# Side-chain changes in a minibinder designed against a Nitrosopumilales integrase

The target is an integrase from Nitrosopumilales, possibly a single domain of the full protein. The binder is an 85-residue helical minibinder.

Target sequence: MKTIDIHNSKKRIEYAKLTIQKRFSEDNSKTACRFLDRLRLDNKSHGRVANYAECIRRILEIKDDKKIQEWSKEDIEQIHKTIADSDYANSVKKDTLLALKRLSLCGSLEIIKF

Starting binder: QIDEIAFLLQLIIDVIEDDLRDDEDRDRRRDRRRRRRRRRKRRILRRAKRFLRYFQRMSRNPSNSSSFIRELIEFLLEFKDVLFA

This is the structural model for those sequences.
Amino acid sequence: MKTIDIHNSKKRIEYAKLTIQKRFSEDNSKTACRFLDRLRLDNKSHGRVANYAECIRRILEIKDDKKIQEWSKEDIEQIHKTIADSDYANSVKKDTLLALKRLSLCGSLEIIKF
Amino acid sequence: QIDEIAFLLQLIIDVIEDDLRDDEDRDRRRDRRRRRRRRRKRRILRRAKRFLRYFQRMSRNPSNSSSFIRELIEFLLEFKDVLFA
Repeated sequence: MKTIDIHNSKKRIEYAKLTIQKRFSEDNSKTACRFLDRLRLDNKSHGRVANYAECIRRILEIKDDKKIQEWSKEDIEQIHKTIADSDYANSVKKDTLLALKRLSLCGSLEIIKF
Repeated sequence: QIDEIAFLLQLIIDVIEDDLRDDEDRDRRRDRRRRRRRRRKRRILRRAKRFLRYFQRMSRNPSNSSSFIRELIEFLLEFKDVLFA
């Protein structure tokens, strides 16, 4: 039961990564995969990481014409509005909007220079 | 650039506050590692809020300290390494 669930979540993460790489730009796919790897380092469960991967897919379906690292405040707010106004269930909206904030933070931190 | 740094600090604050709320709802005080992580997150939150206040003050007054900018950069790098690896 628990072992089967863990294995299933690991497979979900790998399938989600492959799907992201196949469907979205090379730059944003790489950023998304790095973000998912970092979530595991933050002790998020495999199930939580799999859920984040699904949220990222939803976000990139909205905007993939610009590198995540280059998203402006206005870009992020527009994605936020699209998710908030969507037909998704409220729990899916909540999860996806949190993922948007975390992904945007990850992207912004990657371009900080010295 | 000033607006972008303030936006970044606000994102950090929002993410950490949500993470702390989530930790309190699920498994309050059951795990020593979890308690240590919560304390670290609260410390980071206080620092991010302090930087945001100072940053807002700095934008009204001439830049008066290269040490403030250096501290802010070091904080952002430390945050990146600890939370996002």

All structures and binding outcomes here are computed predictions, with no experimental measurement behind them.

The site is largely helical. It combines hydrophobic target residues, including Ile76, Leu105, Leu109 and Phe114, with charged ones such as Arg38, Asp42, Lys101 and Arg102. The binder meets it with helices 1 and 3 and its C-terminal loop. Each variant changes the working design, meaning the best binder so far, and is compared with it.

## 1. p.Leu11Met and p.Asp19Asn

The variant combining p.Leu11Met and p.Asp19Asn is predicted to bind more tightly than the starting design. In helix 1, Met11 keeps the leucine's contacts with target Lys101, Ser104 and Leu105 and also reaches Ile76. Asn19 gives up salt bridges to target Lys44 and Arg102, but hydrogen-bonds to Arg102 and no longer places a negative charge near Asp42. Wider packing and reduced repulsion may both contribute. Both changes are carried forward.

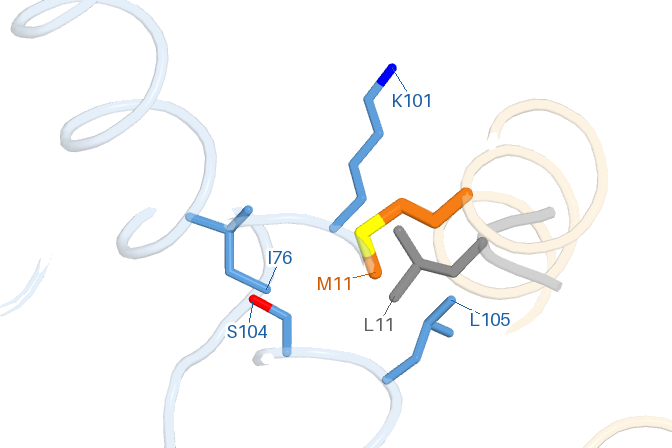
p.Leu11Met beside target Ile76, Lys101, Ser104 and Leu105, with the old side chain gray, the new one orange and target residues blue. These views use one predicted model apiece and draw its polar contacts as dashes; the text counts only contacts that most of the models share.

## 2. p.Leu8Glu, p.Met11Arg and p.Asp18Asn

With p.Leu8Glu, p.Met11Arg and p.Asp18Asn, predicted binding is far weaker, and no reliable complex emerges. In the working design, binder Leu8 and Met11 lie against target Leu105, and Asp18 against Leu98. Burying charges on the leucine surface is probably costly, although the three changes cannot be separated.

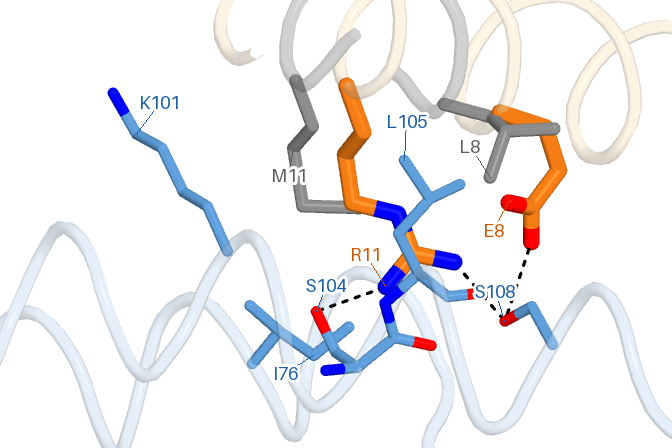
p.Met11Arg and p.Leu8Glu with target Ile76, Lys101, Ser104, Leu105 and Ser108.

## 3. p.Asp18Ser, p.Lys80Leu and p.Phe84Leu

With p.Asp18Ser, p.Lys80Leu and p.Phe84Leu in place, the binder is expected to bind far worse, and its placement is uncertain. Binder Asp18 normally touches target Leu98, and Lys80 touches Leu109. Phe84, in the terminal loop, nestles among target Phe35, Arg38, Leu39, Asp42 and Cys106. A smaller leucine may underfill that pocket, but the other changes could also be responsible.

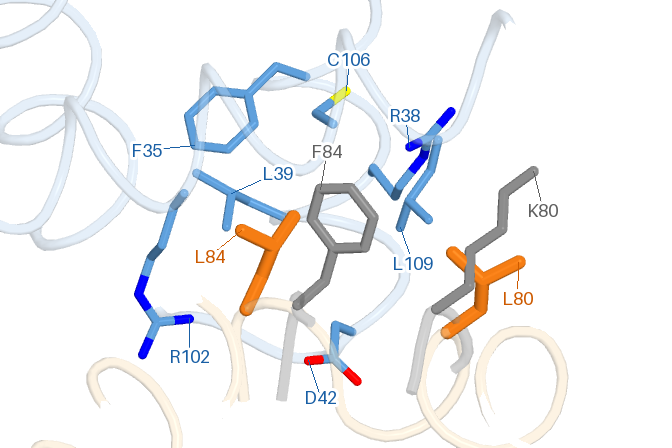
p.Phe84Leu and p.Lys80Leu with target Phe35, Arg38, Leu39, Asp42, Arg102, Cys106 and Leu109.

## 4. p.Leu8Tyr, p.Arg26Ala and p.Ile69Val

Built with p.Leu8Tyr, p.Arg26Ala and p.Ile69Val, this variant has about the same predicted affinity as the working design. Tyr8 only grazes target Trp71, Ile76, Leu105 and Ser108, whereas leucine sits against Leu105. Ala26 removes a positive charge near target Arg48, and binder position 69 makes no lasting contact in either form. Looser packing may offset the relief of repulsion. The changes are not kept.

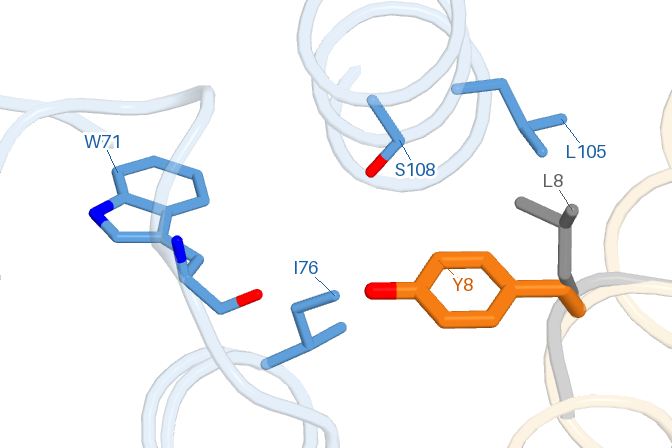
p.Leu8Tyr with target Trp71, Ile76, Leu105 and Ser108.

## 5. p.Val15Trp, p.Asp18Leu and p.Phe84Tyr

The combination of p.Val15Trp, p.Asp18Leu and p.Phe84Tyr is modelled as a much looser binder, with no dependable binding arrangement. Binder Val15 fits against target Arg102 and Leu105, where tryptophan may be too bulky. Leu18 removes an acid near the target's basic residues, and Tyr84 adds a hydroxyl to a closely surrounded ring. Any of these could disrupt the fit.

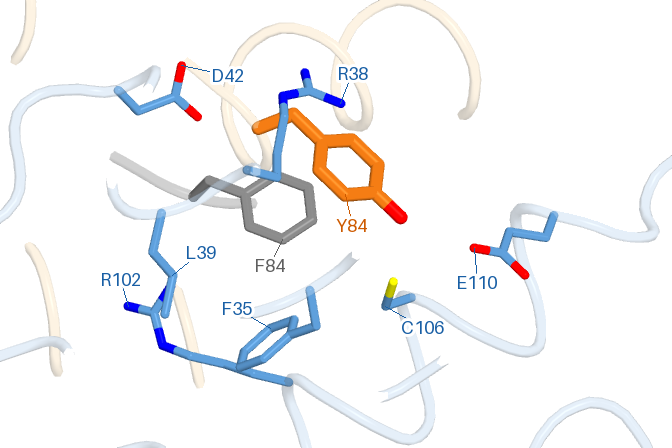
p.Phe84Tyr, laid onto the earlier design's pose, with target Phe35, Arg38, Leu39, Asp42, Arg102, Cys106 and Glu110.

## 6. p.Phe84Met and p.Ala85Ser

In the p.Phe84Met and p.Ala85Ser variant, the predicted interaction is weaker. Met84 retains target Phe35, Arg38 and Cys106 but loses Leu39 and Asp42. Ser85 merely brushes target Asp42, without alanine's backbone hydrogen bond to Lys44. Binder Leu83 also loses its backbone bond to target Arg102, suggesting that the whole terminus sits less securely.

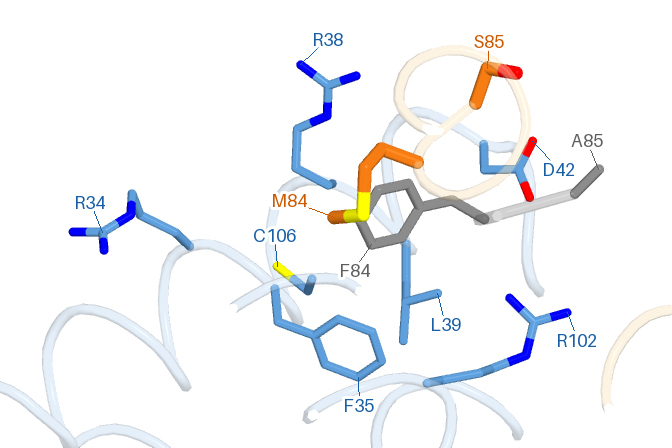
p.Phe84Met and p.Ala85Ser with target Arg34, Phe35, Arg38, Leu39, Asp42, Arg102 and Cys106.

## 7. p.Ile73Tyr and p.Leu83Tyr

With p.Ile73Tyr and p.Leu83Tyr, both in helix 3, the binder is expected to bind worse. Tyr73 still contacts target Phe114. Tyr83 keeps target Leu105 but loses the leucine's packing on Arg102 and Cys106 and its backbone bond to Arg102. The binder shifts, and its Met11 leaves target Ile76. The ring at 83 may be too large for this position.

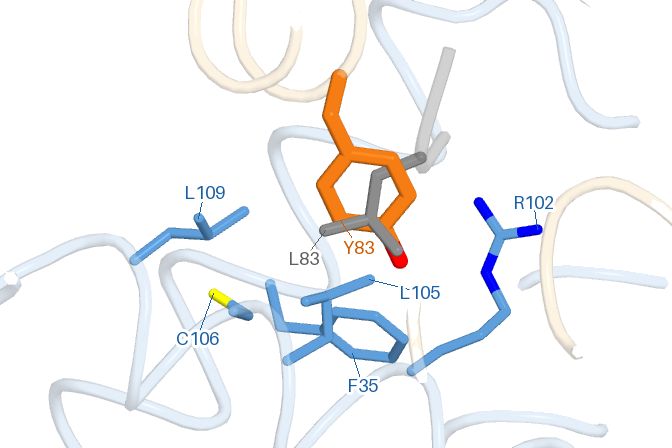
p.Leu83Tyr with target Phe35, Arg102, Leu105, Cys106 and Leu109.

## 8. p.Ile73Leu

Made alone, p.Ile73Leu yields a stronger predicted binder. Leucine touches target Phe114 as isoleucine does, and binder Leu76 now reaches that ring too. The different branching may let helix 3 settle more closely around it. This variant becomes the working design.

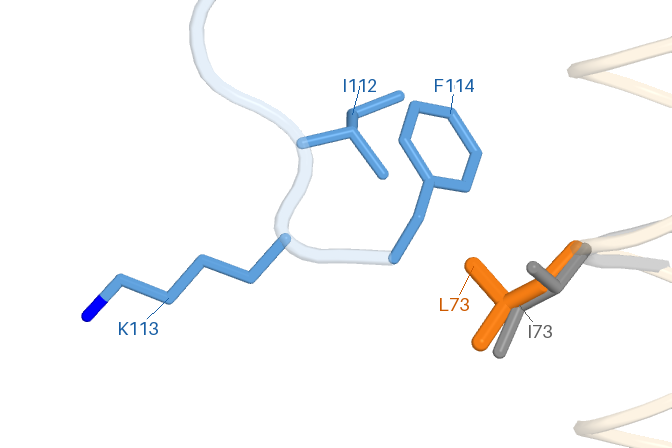
p.Ile73Leu with target Ile112, Lys113 and Phe114.

## 9. p.Leu77Ile, p.Phe84Arg and p.Ala85Val

The variant carrying p.Leu77Ile, p.Phe84Arg and p.Ala85Val is computed to bind more loosely. Ile77 loses the leucine's contact with target Phe114. Arg84 leaves the phenylalanine's pocket to lie against target Leu41 and Asp42. Val85 meets target Leu105 and Cys106 instead of bonding to Lys44, while binder Leu83 loses its packing on Arg102 and Leu105. The rearranged terminus appears to be a poorer fit.

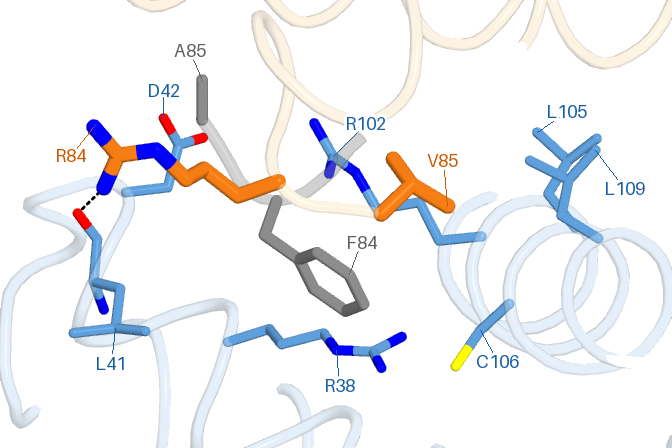
p.Phe84Arg and p.Ala85Val, with the old binder laid onto the new pose, beside target Arg38, Leu41, Asp42, Arg102, Leu105, Cys106 and Leu109.

## 10. p.Ser63Thr, p.Lys80Arg and p.Ala85Ser

With p.Ser63Thr, p.Lys80Arg and p.Ala85Ser, predicted binding is stronger. Arg80 keeps target Leu109 and adds Phe114, an aromatic partner well suited to arginine's flat guanidinium group. The Ser85 backbone bonds to target Asp42 as well as Lys44. Binder loop position 63 makes no stable contact, and Asn19 loses its bond to target Arg102. Unlike in variant 6, Ser85 here follows Phe84, which may hold it in position. All three changes are kept, with their individual contributions unresolved.

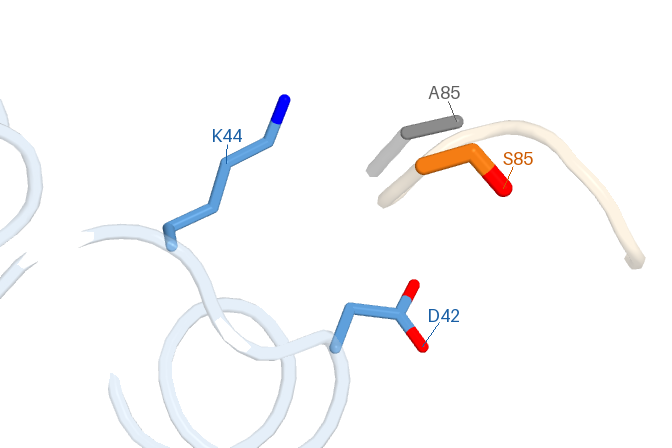
p.Ala85Ser with target Asp42 and Lys44.

## 11. p.Lys49Arg, p.Leu77Arg and p.Val82Pro

With p.Lys49Arg, p.Leu77Arg and p.Val82Pro in place, the binder is expected to bind far worse. Arg77 preserves contact with target Phe114, and binder positions 49 and 82 make no lasting target contact before or after. However, binder Phe79 loses target Leu105, and Phe84 loses Leu39. Proline cannot donate a helical backbone hydrogen bond, so Pro82 may distort the end of helix 3.

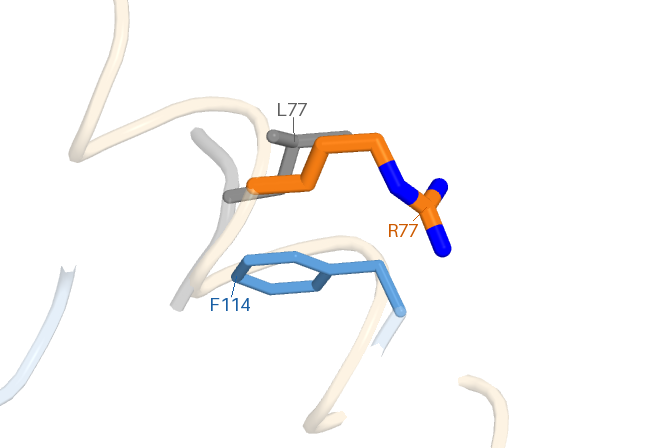
p.Leu77Arg with target Phe114.

## 12. p.Leu8Met and p.Leu76Val

The variant built with p.Leu8Met and p.Leu76Val is a weaker predicted binder. Met8 preserves contact with target Leu105. Binder Leu76 packs against target Leu109 and Phe114, but valine only skims these and Ile112, and binder Arg80 also loses Phe114. The shorter side chain probably leaves this patch underpacked.

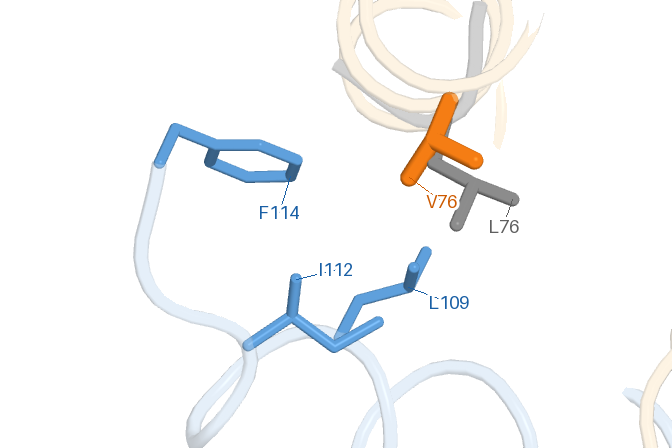
p.Leu76Val with target Leu109, Ile112 and Phe114.

## 13. p.Phe84Met

Evaluated alone, p.Phe84Met gives a much looser binder in the prediction. Methionine keeps target Arg38 and Cys106 and meets Glu110, but loses Phe35 and Leu39. Binder Leu83 again loses its backbone bond to target Arg102. This change isolates the importance of Phe84, whose rigid ring appears both to fill the pocket and to position its neighbor.

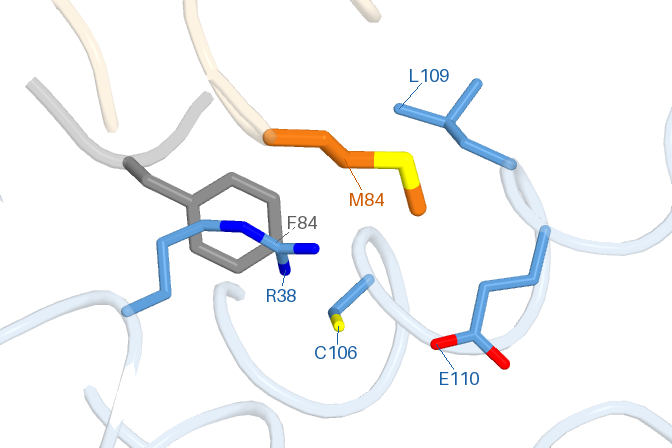
p.Phe84Met, with the old binder laid onto the new pose, beside target Arg38, Cys106, Leu109 and Glu110.

## 14. p.Phe7Glu, p.Asp14Tyr and p.Asp18Ile

In the p.Phe7Glu, p.Asp14Tyr and p.Asp18Ile variant, predicted binding is far weaker, with no well-defined complex. Binder Phe7 normally rests on target Lys73, Ile76 and Glu77, so glutamate replaces a packing ring with an acid near another acid. Tyr14 cannot form aspartate's salt bridge to target Lys101, and Ile18 replaces the acid beside Leu98. These liabilities cannot be ranked.

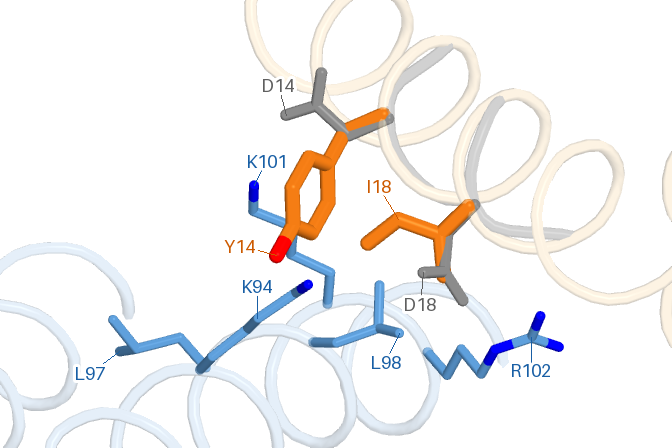
p.Asp14Tyr and p.Asp18Ile, laid onto the earlier design's pose, with target Lys94, Leu97, Leu98, Lys101 and Arg102.

## 15. p.Arg26Tyr and p.Arg80Met

With p.Arg26Tyr and p.Arg80Met, the binder is expected to bind worse. Tyr26 removes the like charge near target Arg48 but makes no lasting contact. Met80 keeps target Leu109 and loses Phe114, which binder Leu76 also loses. Reduced packing around that ring plausibly outweighs any electrostatic benefit.

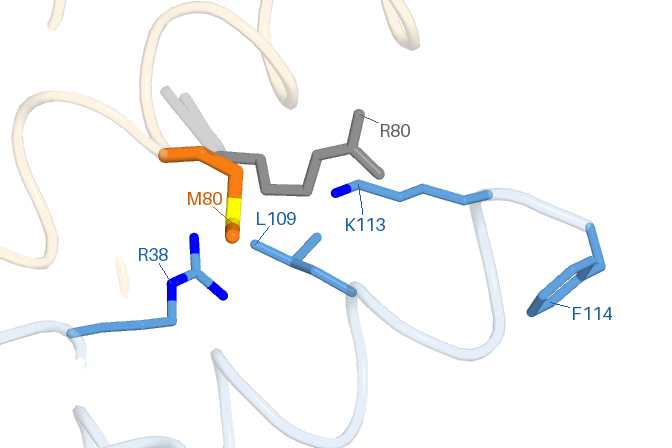
p.Arg80Met with target Arg38, Leu109, Lys113 and Phe114.

## 16. p.Leu20Ile, p.Leu77Arg and p.Glu78Asp

Built with p.Leu20Ile, p.Leu77Arg and p.Glu78Asp, this variant is a stronger predicted binder and is retained. Arg77 touches target Phe114 as leucine does, binder positions 20 and 78 have no persistent target contact, and Met11 loses target Ser104. The contacts do not explain the gain. Because Arg77 also occurs in variant 11, that earlier loss more likely reflects an accompanying change, probably Pro82.

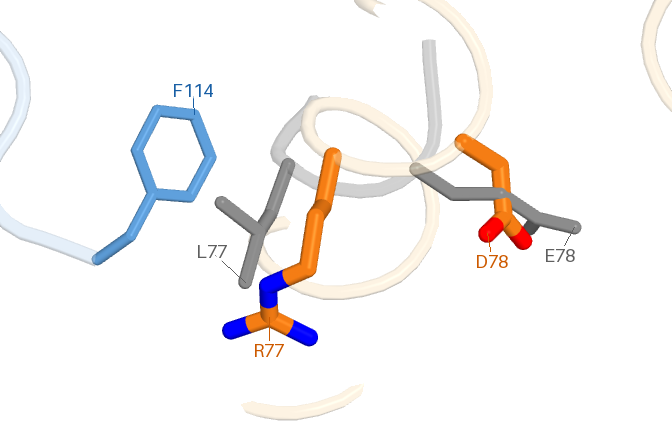
p.Leu77Arg and p.Glu78Asp with target Phe114.

## The resulting design and what the predictions favor

Variant 16 is the best design overall, combining the changes from variants 1, 8, 10 and 16. It has a confidently modelled interface and is predicted to bind far better than the starting design.

Final binder: QIDEIAFLLQMIIDVIEDNIRDDEDRDRRRDRRRRRRRRRKRRILRRAKRFLRYFQRMSRNPTNSSSFIRELLEFLRDFRDVLFS

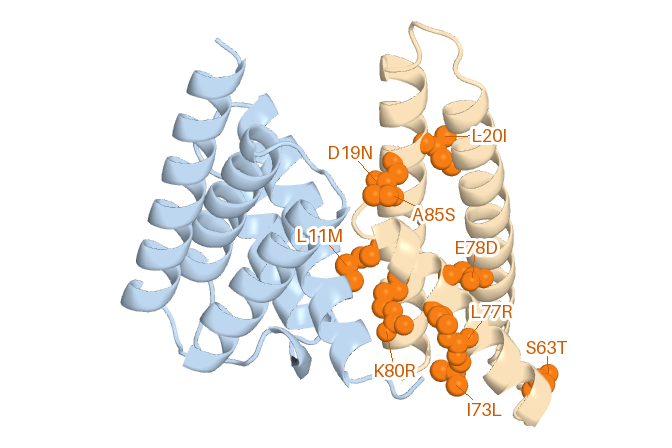
The final complex, with the target pale blue, the binder pale orange and side chains that differ from the start as orange spheres.

Along binder helix 1, the predictions favor hydrophobic side chains at 7, 8, 11, 12 and 15, covering the target surface from Ile76 to Leu105. Beside them, they favor Asp14 paired with target Lys101 and a neutral Asn19 near Asp42. Every variant replacing binder Asp18 loses a reliable pose, although that position is never changed alone.

In helix 3, the favored arrangement places Leu76, Arg77 and Arg80 around target Phe114, with leucine preferred over isoleucine at binder position 73. Binder Phe79 and Leu83 pack on target Leu105. The clearest preference is for binder Phe84 in the pocket formed by target Phe35, Arg38, Leu39 and Cys106, with the backbones of its neighbors bonding to target Arg102 and Lys44.

Above all, the predictions disfavor replacing Phe84. On the less direct evidence of combined changes, they also disfavor charges at binder positions 7, 8 and 11, bulky rings at 15 or 83, a shorter side chain at 76, and proline at 82.